# A nanobody against a putative pre-16S rRNA nuclease

A phenylalanine in a helix is the only aromatic residue of the site studied here. The rest of the site mixes aliphatic and polar side chains from helices, loops and a short stretch of strand. The target is a putative pre-16S rRNA nuclease from Flavobacterium johnsoniae, and the binder is a nanobody (VHH).

Target sequence: MPRILSIDYGQKRTGIAVTDEMQIIASGLTTIPTHTLIDFLKDYFAKEKVEAVLIGEPKQMNGQPSESASVINGFVTHFSNIFPDMKVIRVDERFTSKMAFQTMLDSGLSKKQRQNKGLIDEISATIMLQDYLSSKRF

Starting nanobody: QVQLQESGGGLVQPGGSLRLSCAASGSTISTYTMGWYRQPPGKQREWVATILSIGRTYYADSVKGRFAISRDNAKNTVYLQMNDLKPEDTAVYYCNADKGGRDSWGQGTQVTVSS

Modelled complex:
Amino acid sequence: MPRILSIDYGQKRTGIAVTDEMQIIASGLTTIPTHTLIDFLKDYFAKEKVEAVLIGEPKQMNGQPSESASVINGFVTHFSNIFPDMKVIRVDERFTSKMAFQTMLDSGLSKKQRQNKGLIDEISATIMLQDYLSSKRF
Amino acid sequence: QVQLQESGGGLVQPGGSLRLSCAASGSTISTYTMGWYRQPPGKQREWVATILSIGRTYYADSVKGRFAISRDNAKNTVYLQMNDLKPEDTAVYYCNADKGGRDSWGQGTQVTVSS
Repeated sequence: MPRILSIDYGQKRTGIAVTDEMQIIASGLTTIPTHTLIDFLKDYFAKEKVEAVLIGEPKQMNGQPSESASVINGFVTHFSNIFPDMKVIRVDERFTSKMAFQTMLDSGLSKKQRQNKGLIDEISATIMLQDYLSSKRF
Repeated sequence: QVQLQESGGGLVQPGGSLRLSCAASGSTISTYTMGWYRQPPGKQREWVATILSIGRTYYADSVKGRFAISRDNAKNTVYLQMNDLKPEDTAVYYCNADKGGRDSWGQGTQVTVSS
């Protein structure tokens, strides 16, 4: 079955996670410079079957749009123009980066691992995708 | 390539407990999503539990509250603690390691729960 891919979009860096081909589990794929993201996705979609892309919708804790919402919405528009047949699913990510950092503290990861910004972005994308899979399960 | 070896299966009475182990070699599992799956007799393989690289856990509804997945990255090993076992838990249990959407599987260990 096709994969689902998740994107933790940032202005400088983007974390990416994917499902297995059974859509049961999520794992980290990579973190890349954001300016390379579209080329990466073109290559990935050419090699792997993907049915949907999850893109976070950052909001403040009161549910209002965050200051970065316009940048991410611009990316979603651009993405949809380039990949018009790809389904985009918007998910609430208010807690994913904070949860990823807190989980790294609780897990006993080394200080060096916790300071790896690419790892944080990748973990955030993984949590978002796995939580989506868990909510979709019948 | 990560290679996985399960152990700890066996015969147990209903209500009993078992702890499965999955030893990994060939690569460290610290960045892998790890999981347990099972194949009951005459049925398709089904998901049981997942533990992310950062320790966050997820469970199938049928085992939630009875099973606990854990990892010890220093020993390169994943565990499944199975409590309050029921006859429907009878299956071959498989360990799985996933990085970037690519799976590696163990050979499986038999768990039999019978009265």

Every structure and every effect on binding described here is computed, and none is measured. Residues are numbered sequentially along each chain, with no antibody numbering scheme. Each candidate is made from the best design so far, called the parent, and is compared with it.

In the starting model, the nanobody's CDR2 lies against target I123, T126, I127 and Q130, while its CDR3 hydrogen-bonds to the strand at target S27 and G28. Binder T33, Y37, W47 and T50 gather around the target loop carrying I24 and I25. Charge is mixed: binder R56 and R102 form salt bridges, but binder D98 and D103 sit near target D20, and R102 is also close to target R3.

## 1. Candidate R56Y

R56Y, in CDR2, ranks higher than the starting design. The arginine forms a salt bridge with target D131. Tyrosine gives that up, rests against target S97 and I127, and hydrogen-bonds to the backbone of target F101. Nearby, binder L52 gains target I127, and binder I54 exchanges target T103 for F101.

A salt bridge at a protein surface competes with water and often contributes little. A ring that covers nonpolar surface while keeping a polar tip plausibly suits this spot better. The candidate becomes the parent.

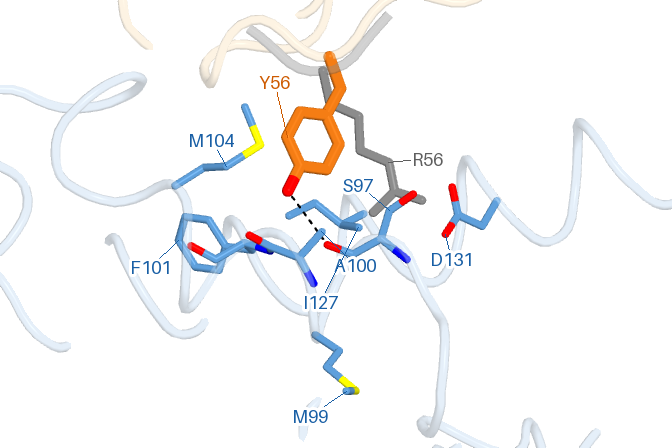
R56Y with target S97, F101, I127 and D131, showing the old side chain in gray, the new one in orange and target residues in blue. Dashes in these pictures mark polar contacts in a single prediction; some don't hold up in repeat predictions, and the text doesn't count them.

## 2. Candidate L52I

With L52I, also in CDR2, predicted affinity decreases sharply. Leucine lies against target I127 and Q130, whereas isoleucine only grazes T126 and I127. Binder Y58 also loses its contact with target S134.

The two side chains have the same atoms, but isoleucine branches closer to the backbone. That shape probably fits the helix less well, a reminder that a conservative edit need not be a mild one. L52 stays.

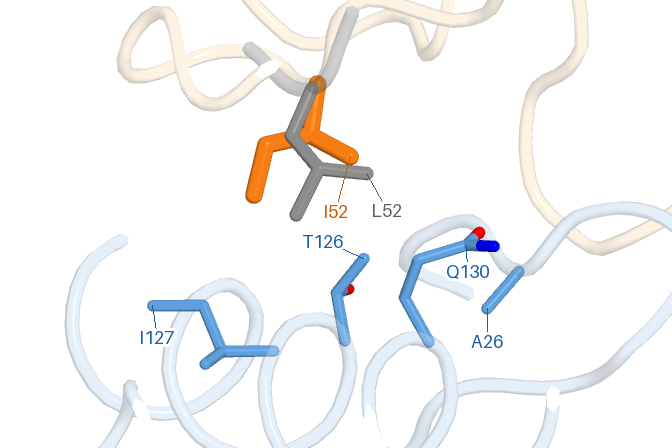
L52I beside target T126, I127 and Q130.

## 3. Candidate Y56E

Y56E is predicted to be deleterious. Glutamate makes a hydrogen bond to target S97, but the tyrosine's contact with I127 and its bond to the F101 backbone are gone. The edit also brings a negative charge to the neighbourhood of target D131. With arginine and glutamate both ranking below tyrosine, the likely preference here is for an uncharged ring. The parent keeps Y56.

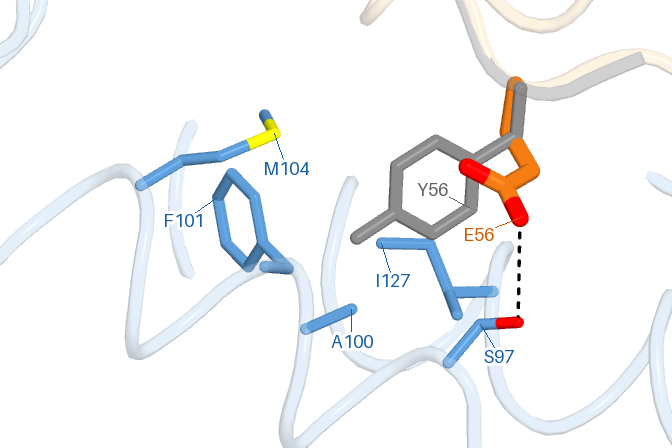
Y56E near target S97, F101 and I127.

## 4. Candidate T31N, K99R

T31N in CDR1 and K99R in CDR3 together rank higher than the parent. Position 31 only brushes target L119, before and after. At position 99, lysine has marginal contact with target S27 and G28, while arginine hydrogen-bonds to the G28 backbone and forms a salt bridge with target E122.

Arginine's broad guanidinium group can serve several acceptors at once, so the contacts point toward K99R. Neither edit is tested alone, however, and the credit belongs to the pair. Both are carried forward.

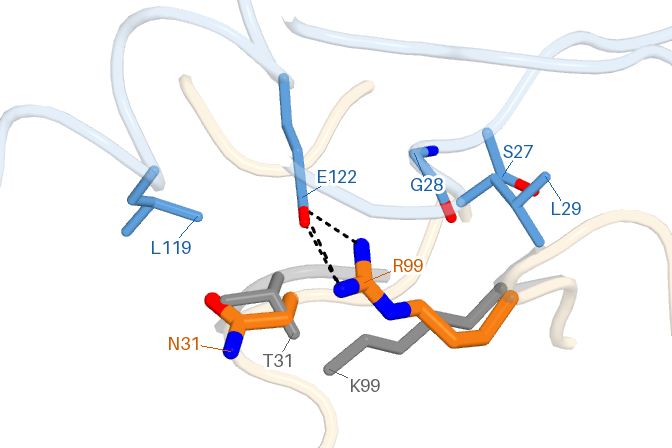
T31N and K99R with target G28, L119 and E122.

## 5. Candidate S53E

The CDR2 edit S53E ranks far lower. Serine has only a faint contact with target I123, and the glutamate variant cannot be placed on the target with confidence, so there are no new contacts to read. A long, charged side chain may be hard to accommodate beside this nonpolar residue, though that remains a guess. S53 is retained.

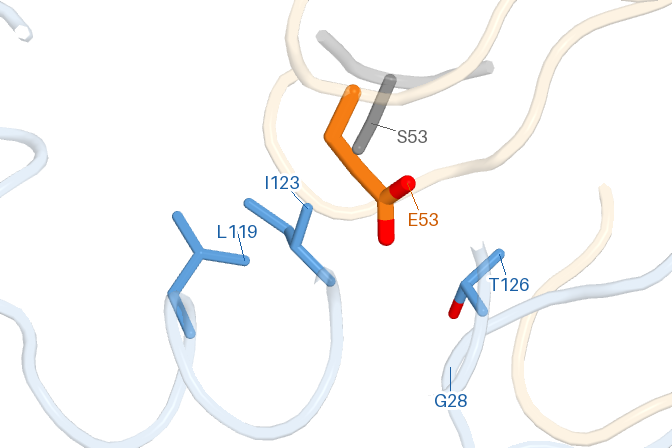
S53E among target L119, I123 and T126.

## 6. Candidate D103S

Predicted affinity increases with D103S in CDR3. The binder's aspartate sits close to target D20, placing two negative charges together. Serine makes no persistent contact with the target.

The gain therefore seems to come from removing a repulsion: an edit can help without adding any interaction. This candidate is the new parent.

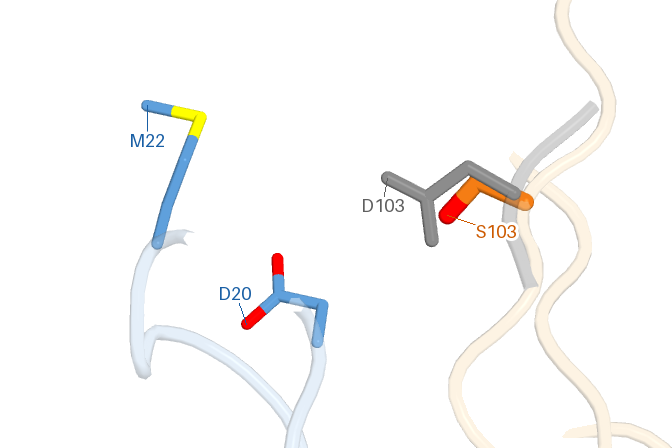
D103S near target D20 and M22.

## 7. Candidate R99Y

R99Y is predicted to be strongly deleterious. Tyrosine leans on target G28 and hydrogen-bonds to target E122, so it reaches the same partners as arginine. However, the salt bridge becomes a bond from a neutral hydroxyl, and the bond to the G28 backbone disappears.

In this pose, the position appears to need both the charge and the hydrogen-bonding reach of arginine. The swap that helps at position 56 fails in these different surroundings, and R99 stays.

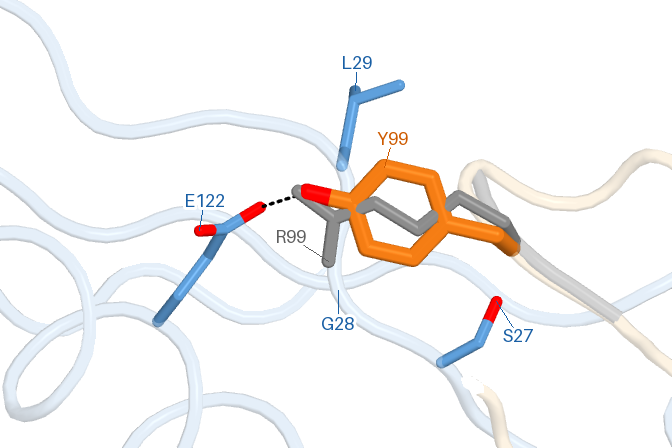
R99Y with target G28 and E122.

## 8. Candidate Y58W

Y58W, in CDR2, falls far below the parent in rank. Tyrosine contacts target Q130 and S134 and hydrogen-bonds to D131. Tryptophan keeps Q130, but its hydrogen bond goes to S134 instead.

The losses spread to its neighbours: binder L52 lets go of target Q130, and binder I54 of target I127. The larger ring may prevent CDR2 from settling against the helix. The edit is dropped.

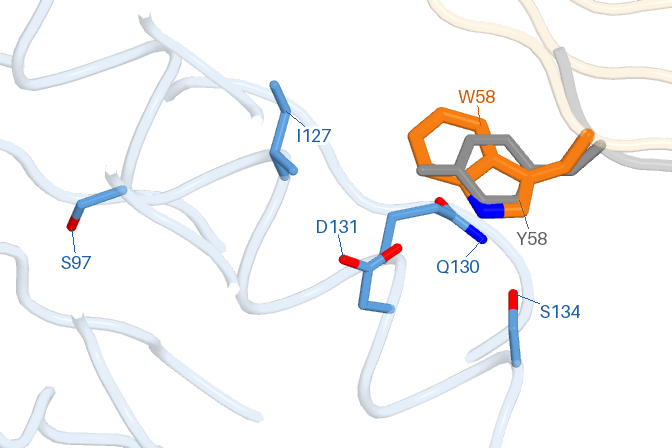
Y58W beside target Q130, D131 and S134.

## 9. Candidate R99H, G100N

Combining R99H and G100N in CDR3 makes predicted affinity decrease steeply. In the parent, R99 engages target G28 and E122, and the backbone of binder G100 hydrogen-bonds to target S27 and G28. The variant has no reliable modelled pose.

Histidine is shorter than arginine and mostly neutral, so it is unlikely to preserve the salt bridge. Asparagine could also restrict the loop's backbone. The two effects cannot be separated, and neither edit is kept.

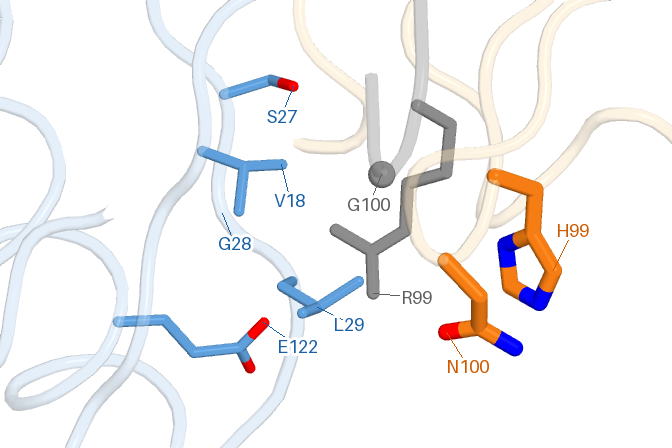
R99H and G100N with target S27, G28 and E122.

## 10. Candidate T33Y, Y56R

T33Y in CDR1, paired with Y56R in CDR2, ranks much lower. The parent's T33 fits against target I25 and S27 and hydrogen-bonds to the A26 backbone, while Y56 covers target S97, F101 and I127. For the variant, no binding arrangement emerges with confidence.

Y56R reverses an earlier gain, but the starting design has a pose with arginine there. That casts some suspicion on the bulky ring at position 33, without isolating it. The parent stands.

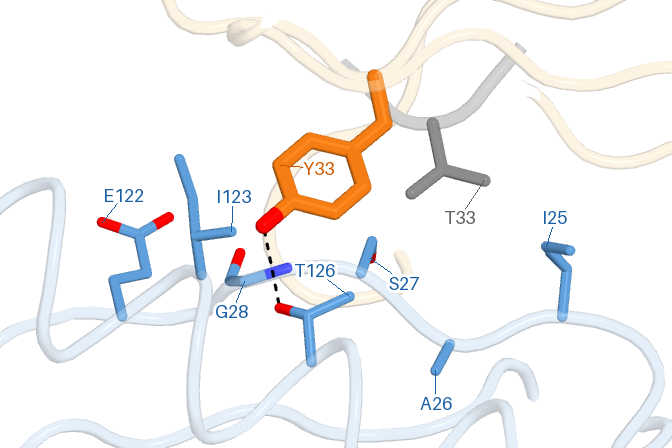
T33Y near target I25, A26 and S27.

## 11. Candidate Y58R, R99Y

The pair Y58R and R99Y is predicted to be highly deleterious. R58 forms a salt bridge with target D131 but gives up the ring's contacts with Q130 and S134. Y99 merely skims target S27, with the bonds to G28 and E122 gone. Binder I54 slips from target F101 and I127 toward T103, and binder D98 comes near the like charge of target D20.

R99Y is already very costly alone, so this says little about Y58R, except that its salt bridge does not rescue the pair. Both edits are discarded.

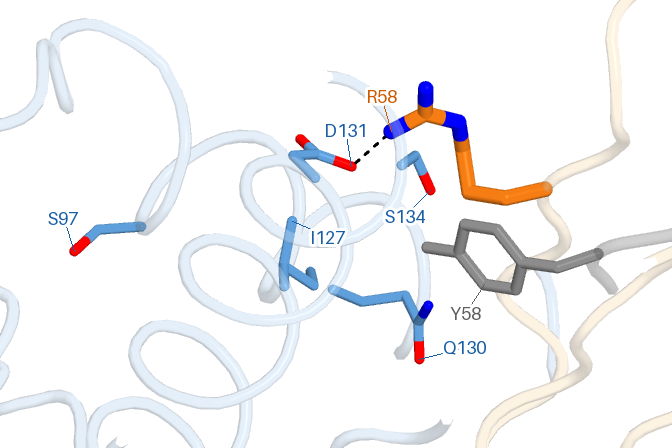
Y58R with target Q130, D131 and S134.

## 12. Candidate G100M

G100M is predicted to be neutral. Methionine preserves the binder's backbone hydrogen bonds to target S27 and G28 and adds a contact with target L29. Meanwhile, binder D98 approaches target D20, which may offset that addition.

Position 100 appears to work through its backbone and has room for at least this side chain. With no gain in rank, the parent keeps glycine.

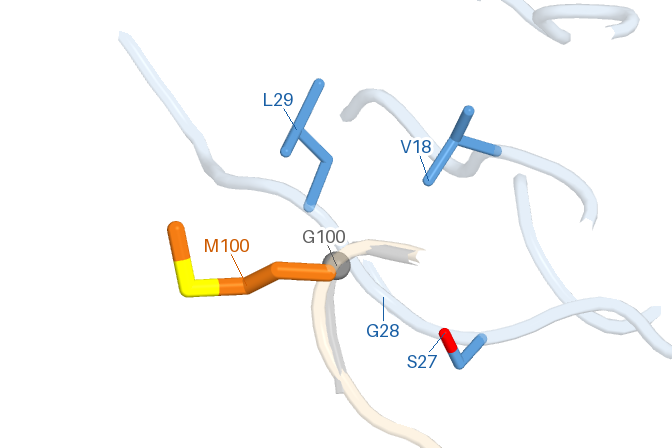
G100M alongside target S27, G28 and L29.

## 13. Candidate L52Y, D98E, R99N

L52Y in CDR2, with D98E and R99N in CDR3, ranks far lower. Y52 spreads across target I123, T126 and I127. E98 still touches target S27 but lacks the aspartate's hydrogen bond to it and its contact with I25, and N99 holds no lasting contact.

The whole nanobody shifts. Binder T33 leaves target I25, A26 and S27, while framework Y37 reaches target I25, framework W47 reaches target Q130, and the backbone of binder I54 bonds to target Q113. The weakened CDR3 could account for the drop, but three simultaneous edits leave the cause open. None is carried forward.

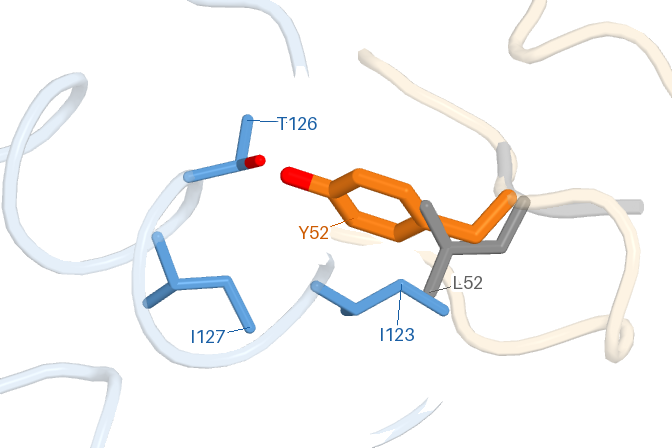
L52Y with target I123, T126 and I127, with the old binder laid onto the new pose.

## 14. Candidate R99I, G101R

R99I and G101R, both in CDR3, bring a large decrease in predicted affinity. In the parent, the backbone of binder G101 hydrogen-bonds to target R3 and S27. The variant's placement is too uncertain for its contacts to be read.

Isoleucine cannot make the polar bonds of R99, and an arginine at binder position 101 could crowd the strand or be repelled by target R3. Either might be enough. The parent is unchanged.

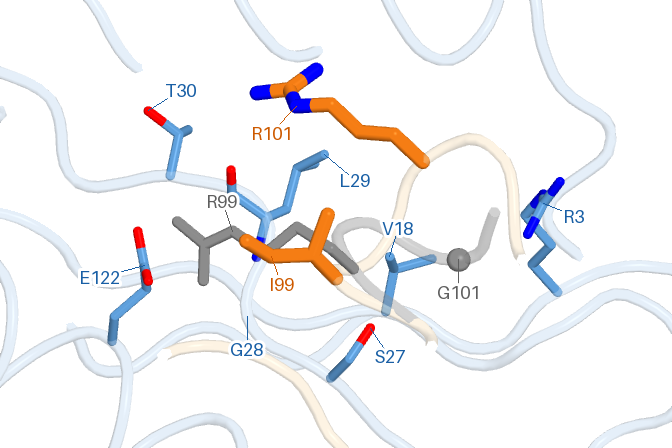
R99I and G101R with target R3, S27, G28 and E122, with the variant laid onto the earlier design's pose.

## 15. Candidate T50S, L52Y, Y58T

Three CDR2 edits, T50S, L52Y and Y58T, are together predicted to be beneficial. Y52 again spans target I123, T126 and I127. S50 gives up target I25, and T58 gives up target Q130, D131 and S134, leaving both without a stable contact.

The pose shifts much as in candidate 13. Binder T33 disengages, Y37 takes up target I25, and W47 takes up target Q130. This time CDR3 is unedited, and binder G101 gains a backbone-to-backbone hydrogen bond with target G28.

The smaller residues at 50 and 58 may make room for the new ring and let the framework approach. Since L52Y appears in both a loss and a gain, its value probably depends on its companions. All three edits pass into the parent.

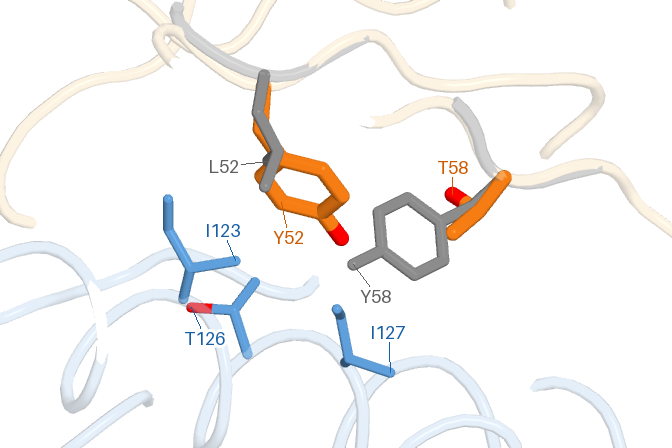
L52Y and Y58T with target I123, T126 and I127, with the old binder laid onto the new pose.

## 16. Candidate Y52F

Y52F ranks far below the parent. Phenylalanine covers the same target residues, I123, T126 and I127, although the pose shifts and binder I54 picks up target L109. The only chemical difference is the hydroxyl, which has no identified hydrogen-bond partner on the target. It may help to set the pose, but the contacts do not explain so large a loss. Y52 stays.

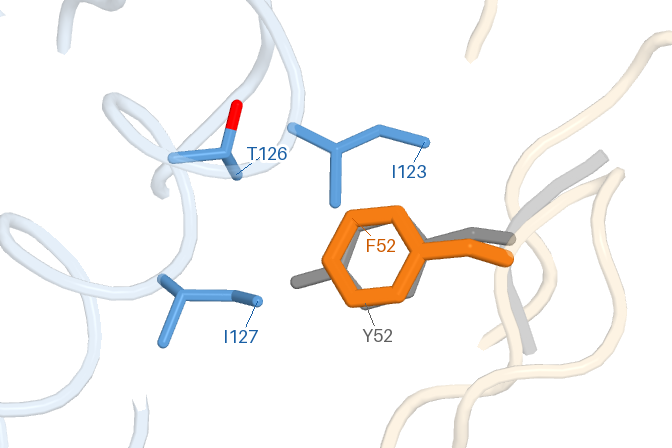
Y52F against target I123, T126 and I127.

## What this target wants from a binder

Candidate 15 is the best design overall. It carries T31N, T50S, L52Y, R56Y, Y58T, K99R and D103S, ranks far higher than the start, and has a confidently predicted interface.

Final nanobody: QVQLQESGGGLVQPGGSLRLSCAASGSTISNYTMGWYRQPPGKQREWVASIYSIGYTTYADSVKGRFAISRDNAKNTVYLQMNDLKPEDTAVYYCNADRGGRSSWGQGTQVTVSS

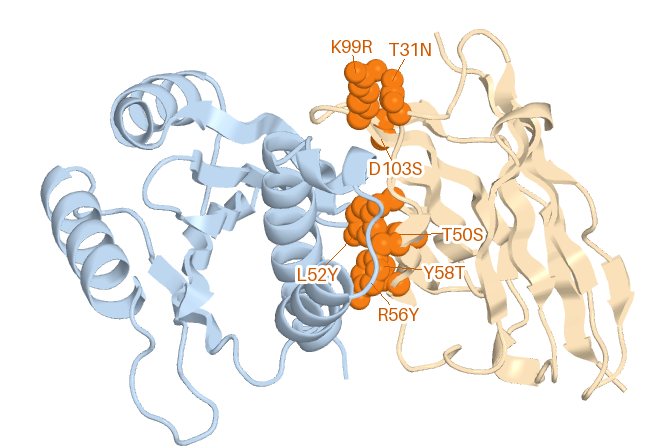
The final complex, with the target in pale blue, the binder in pale orange and side chains that differ from the start as orange spheres.

On the helices, the predictions favor aromatic and aliphatic side chains in CDR2. Binder Y52 covers target I123, T126 and I127, binder I54 meets F101, L119, I120 and I123, and binder Y56 meets F101, M104 and I127. Tyrosine is preferred to phenylalanine at 52, where it succeeds alongside small residues at 50 and 58, and to charged residues at 56. Framework aromatics extend the interface, with Y37 on target I24 and I25, W105 on I25, and W47 on Q130.

At the strand, the predictions favor hydrogen bonds: from the backbone of binder G100 and G101 to target S27 and G28, and from the side chain of binder D98 to S27. Arginine is the best-supported choice at binder position 99, although its salt bridge to target E122 belongs to the earlier pose and is not among the final contacts.

The modelled results argue against an acid at binder position 103, near target D20, and against glutamate at 53. In the earlier pose, they also disfavor isoleucine at 52 and tryptophan at 58. Each of these preferences is tied to a pose and needs checking again whenever the binder shifts.